# Nanobody replacements against a Pseudonocardia heavy metal-responsive transcriptional regulator

Target sequence: MRIGQLAARTGVRVRTIRFYEQAGLLPAPERTPGGLREYDEEAVTRLRFTRSAQSLGLSLAQIAEVLRVRDQQGPPCEHVTELIENHIETVEAKIGDLVALRDDLRARVPQGARPDPGRCRGGQVCYLIEDPSEAHAE

Starting nanobody (VHH): QVQLVESGGGLVQPGGSLRLSCAASGFLFFLYAMNWYRQVPGQGLEWVTSITDSGSTYYADSVKGRFTVSRDNPKSTVSLQMNSLKPEDTGVYYCMAEFGLDIDEFHWGQGTQVTVSS

The site on the regulator is mostly helical. It includes a basic patch at R13 and R15, a hydrophobic surface around F19 and L60, and a helical stretch carrying T90, K94 and D97. Numbering is sequential along each chain and follows no antibody scheme. All structures and binding outcomes here are computed; none is measured.

## Trial 1: Y58M and D102M

With Y58M and D102M, the modelled interaction gets much weaker. In the starting binder, CDR2 residue Y58 rests against target A61, Q62 and E65. CDR3 residue D102 contacts target R13, hydrogen-bonds to T16 and forms a salt bridge with R51. The variant cannot be placed reliably. Losing the aromatic ring, the negative charge or both may be responsible. The starting design remains the current lead.

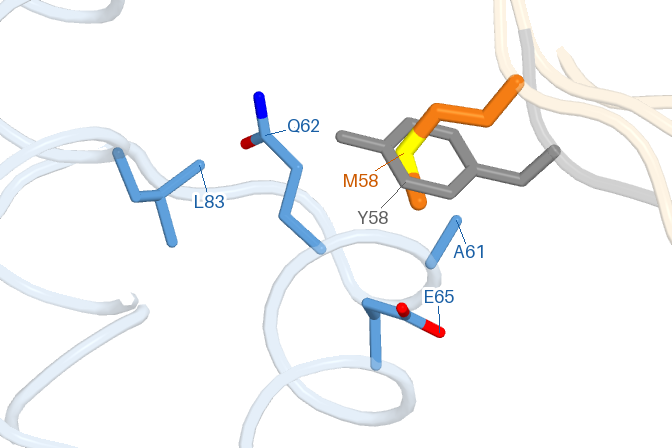
Y58M near target A61, Q62 and E65, with the old side chain gray, the new one orange and target residues blue. Here and below, any dashes link polar atoms that lie close in one sampled model; the text follows the consensus of the predictions, so the two can differ.

## Trial 2: D102E, I103A and F106I

Combining D102E, I103A and F106I is expected to reduce affinity sharply. Binder I103 lies against target R15, T16 and F19, while binder F106 covers target F19 and L60. No dependable binding geometry emerges for the variant. The charge at 102 survives, so the longer acid or the reduced hydrophobic bulk could explain the loss.

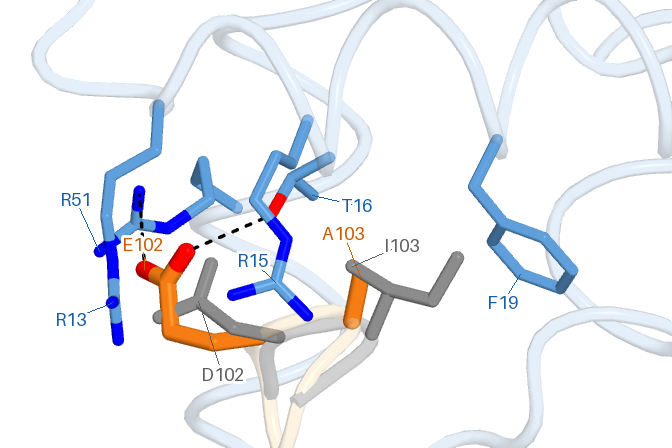
D102E and I103A beside target R13, R15, T16, F19 and R51.

## Trial 3: S50E, M96N and E98F

The replacements S50E, M96N and E98F weaken the modelled interaction. Binder S50 and M96 only graze target A61 and F19, respectively, whereas binder E98 contacts target L60 and hydrogen-bonds to its backbone. A phenylalanine side chain cannot make that bond. This is a plausible cause, although the new contacts are uncertain and the replacements are not separated.

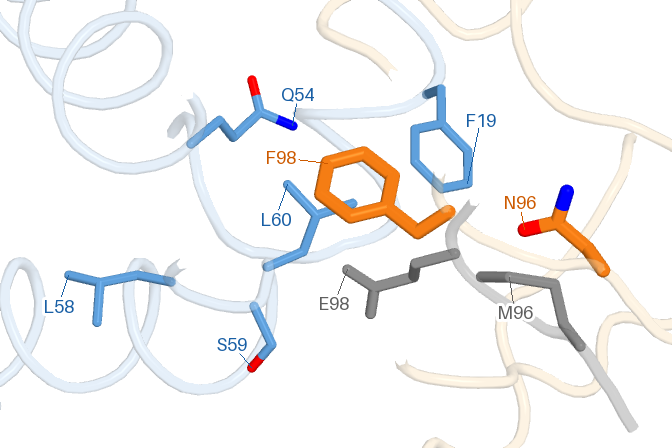
E98F and M96N with target F19, S59 and L60.

## Trial 4: I103H

On its own, I103H is expected to reduce affinity. Isoleucine gives the binder a branched, nonpolar surface against target R15, T16 and F19. Histidine is flat and more polar, and probably fits there less well, though its own contacts cannot be assigned with confidence.

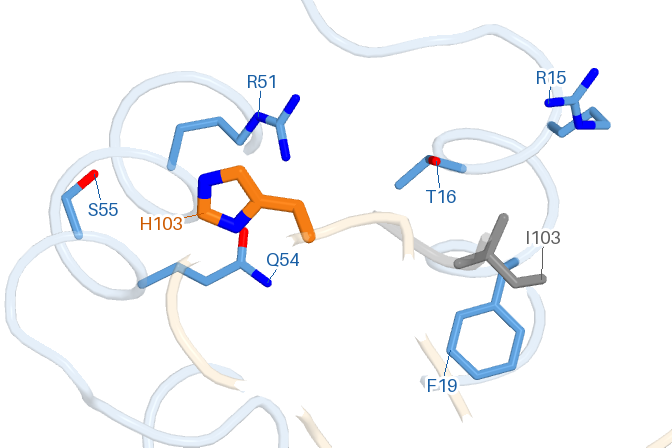
I103H, laid onto the earlier design's pose, near target R15, T16 and F19.

## Trial 5: F30I, S54Y and I103W

The modelled interaction becomes far weaker with F30I, S54Y and I103W. In the current lead, F30 touches target D97, and binder S54 hydrogen-bonds to target T90. The variant has no trustworthy placement. Tryptophan may be too bulky for the isoleucine's place beside target T16 and F19, but the other replacements could also contribute.

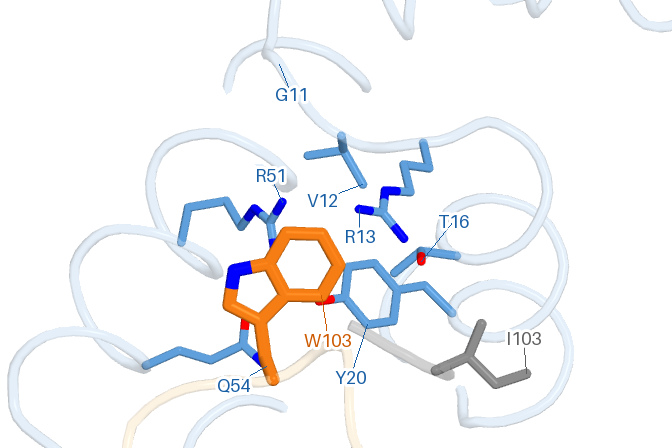
I103W, superimposed on the earlier design's pose, among target R13, T16, Y20 and R51.

## Trial 6: L31R, S50R and L101M

Together, L31R, S50R and L101M are expected to reduce affinity greatly. Binder L31 contacts target K94, and binder S50 skims target A61. Binder L101 leans on target Q54 and hydrogen-bonds through its backbone to target Y20 and Q54. The new arrangement is unresolved. Repulsion between the arginine at 31 and target K94 is one possible explanation.

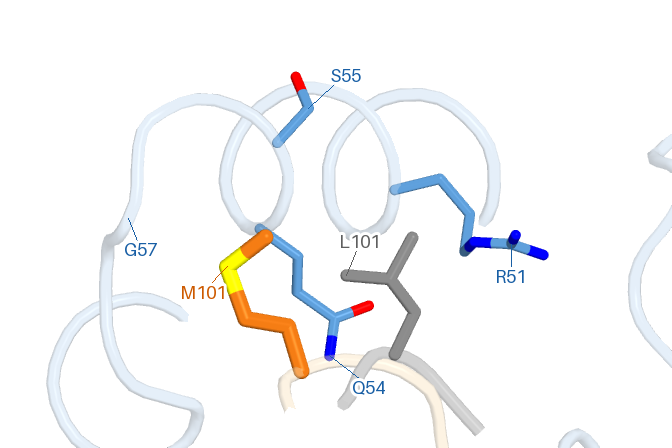
Binder replacement L101M near target R51, Q54 and S55.

## Trial 7: L28R, F30G and L31F

With L28R, F30G and L31F in CDR1, the modelled interaction gets stronger. Binder F31 keeps leucine's packing and backbone hydrogen bond with target K94, and also reaches target L98. Binder R28 only brushes target L101, where leucine sat more closely, and binder G30 gives up the contact with target D97. The hydrogen bond from binder S54 to target T90 also disappears.

The larger hydrophobic surface at 31 may outweigh these losses, although this trial does not isolate it. All three replacements enter the current lead.

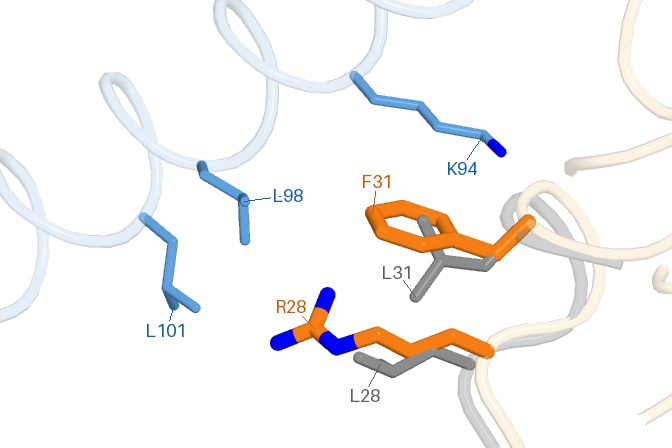
L31F and L28R beside target K94, L98 and L101.

## Trial 8: D53E

D53E is expected to enhance affinity and is carried forward. This CDR2 residue retains its salt bridge with target K94 and now also lies against target T90 and K94. The extra methylene probably lets the acid settle along the helix while keeping its charge paired. Elsewhere, binder I103 loses its packing against target T16.

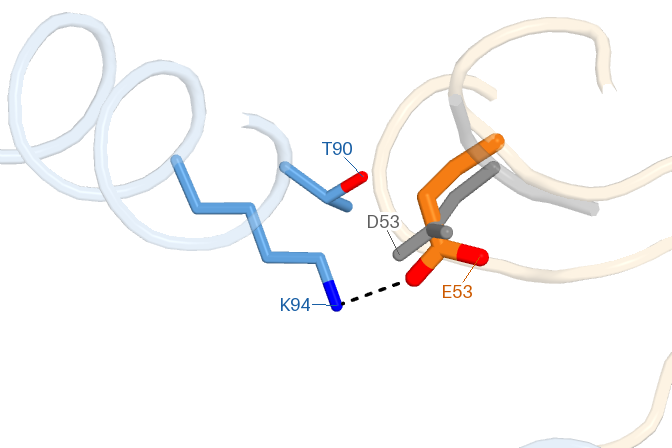
D53E next to target T90 and K94.

## Trial 9: S54G and L101G

The pair S54G and L101G strengthens the modelled interaction, and both join the current lead. Binder S54, whose hydrogen bond to target T90 is present again in the D53E design, becomes a glycine that scarcely reaches it. Binder G101 keeps the backbone hydrogen bond to target Y20 but loses the contacts with target Q54.

Meanwhile, the backbone of binder I103 gains a hydrogen bond to target T16. Glycine's small size and flexibility may help the loops seat, though neither replacement can be credited alone.

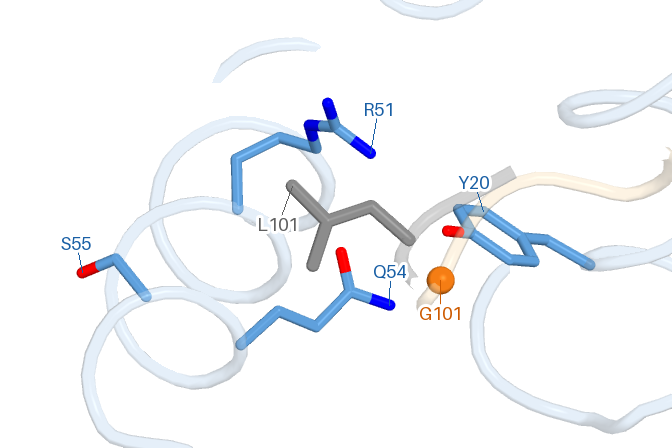
Binder replacement L101G with target Y20, R51, Q54 and S55.

## Trial 10: R28Y and I103S

R28Y with I103S is expected to reduce affinity substantially. Binder R28 makes only glancing contact with target D97 and L101, whereas binder I103 rests on target R15 and bonds through its backbone to T16. The variant finds no reliable orientation. Serine could in principle keep a backbone bond, so lost nonpolar bulk is a reasonable suspect, consistent with trial 4.

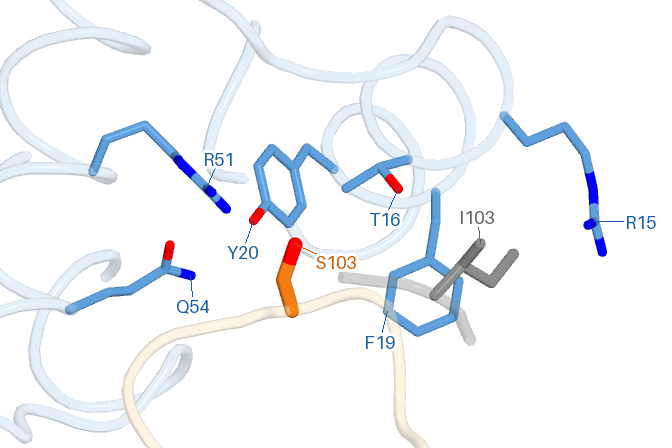
I103S, laid onto the earlier design's pose, near target R15, T16 and F19.

## Trial 11: R28I and D104R

After R28I and D104R, the modelled interaction is much weaker. Binder R28 is peripheral, but binder D104 forms salt bridges with target R13 and R15. Arginine at 104 would bring positive charge into an already positive patch. That is the likelier cause, although it is not tested alone and the variant's contacts remain uncertain.

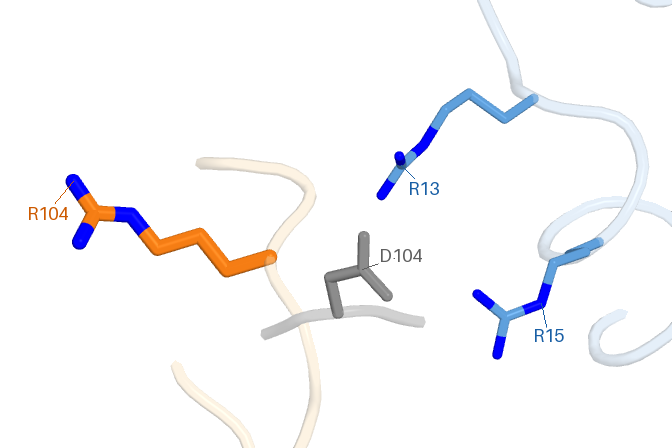
D104R, superimposed on the earlier design's pose, beside target R13 and R15.

## Trial 12: G54V

G54V is expected to reduce affinity, so glycine stays. Binder V54 sits against target T90, which glycine hardly meets, and this added contact does not explain the result. A beta-branched residue may restrict the shape of CDR2.

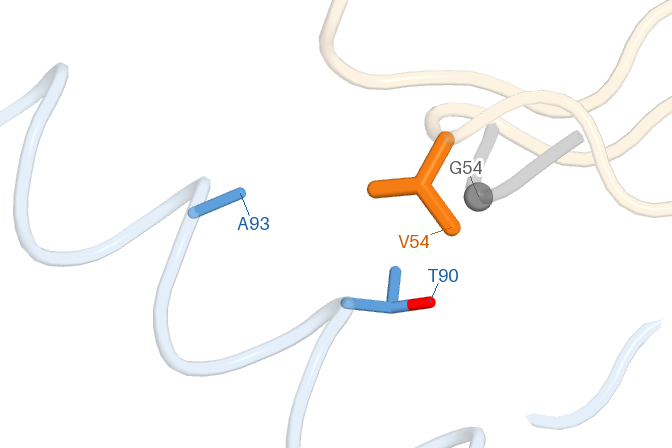
G54V near target T90 and A93.

## Trial 13: A33P and F106L

With A33P and F106L, the modelled interaction gets stronger, and both pass into the current lead. Binder P33 presses against target S59, which alanine only grazes. Binder L106 keeps phenylalanine's contact with target F19 but loses the one with target L60. Proline may fill a small gap or stiffen CDR1, but its effect cannot be separated from leucine's.

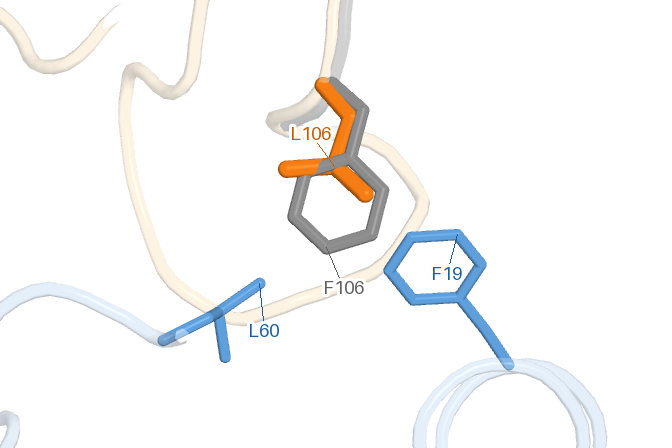
F106L beside target F19 and L60.

## Trial 14: F31L

The reversion F31L weakens the modelled interaction. Binder F31 spreads across target K94, D97 and L98 and makes a backbone hydrogen bond to K94. Leucine retains only a faint contact with that lysine. This single replacement supports a contribution from phenylalanine in trial 7, and suggests that the ring also helps position the backbone. F31 stays.

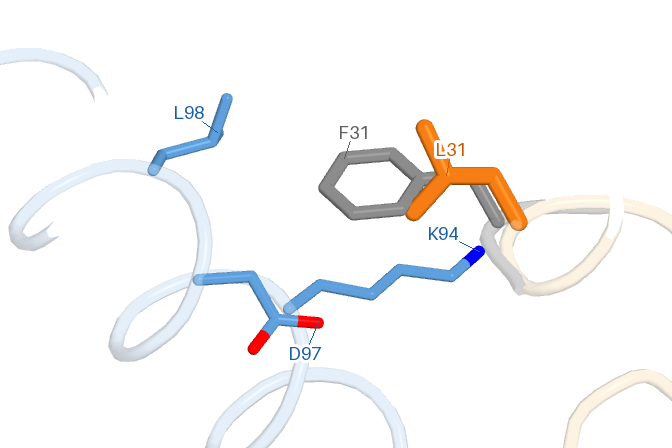
F31L with target K94, D97 and L98.

## Trial 15: R28F, Y58V and G101N

The combination of R28F, Y58V and G101N is expected to reduce affinity severely. Binder R28 sits at the interface edge, binder Y58 covers target A61, Q62 and E65, and the backbone of binder G101 bonds to target Y20. No convincing complex emerges for the variant. As in trial 1, losing tyrosine may matter, but accompanying replacements again obscure the cause.

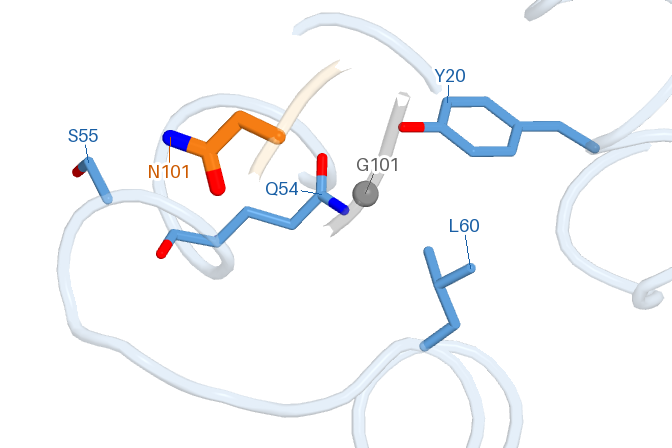
G101N near target Y20, Q54, S55 and L60.

## The final design

The best design comes from trial 13 and carries L28R, F30G, L31F, A33P, D53E, S54G, L101G and F106L. Its modelled interaction is far stronger than that of the starting nanobody, and its interface is predicted with confidence.

Final sequence: QVQLVESGGGLVQPGGSLRLSCAASGFRFGFYPMNWYRQVPGQGLEWVTSITEGGSTYYADSVKGRFTVSRDNPKSTVSLQMNSLKPEDTGVYYCMAEFGGDIDELHWGQGTQVTVSS

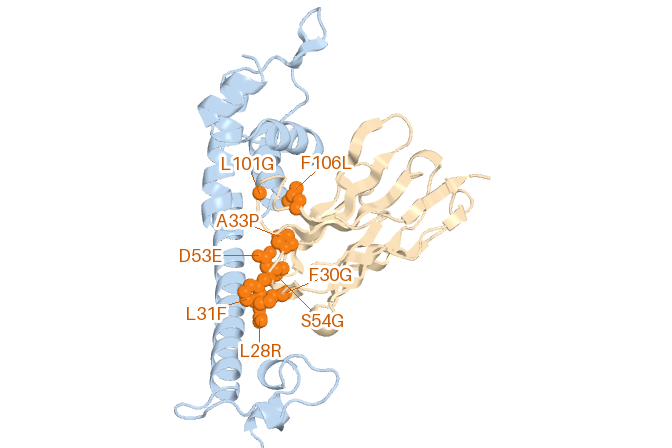
The whole final complex, with the target pale blue, the binder pale orange and side chains that differ from the start as orange spheres.

## What this target wants from a binder

Along the target helix from T90 to L98, the predictions favor phenylalanine over leucine at binder position 31, and glutamate over aspartate at 53. In CDR3, they favor isoleucine at 103 against target R15 and F19, flanked by aspartates at 102 and 104 that pair with the basic patch.

Binder Y37, L106 and W108 also surround target F19. Binder E98 bonds to the backbone of target L60, and binder Y58 covers target A61, Q62 and E65. None of these is tested alone. Glycine is favored over valine at binder position 54, while support for G101 and P33 comes only from combined replacements.

The predictions argue against polar or very differently sized residues at 103, positive charge facing target R13, R15 or K94, and removal of binder Y58 or E98. Of these warnings, only histidine at 103 rests on an isolated replacement.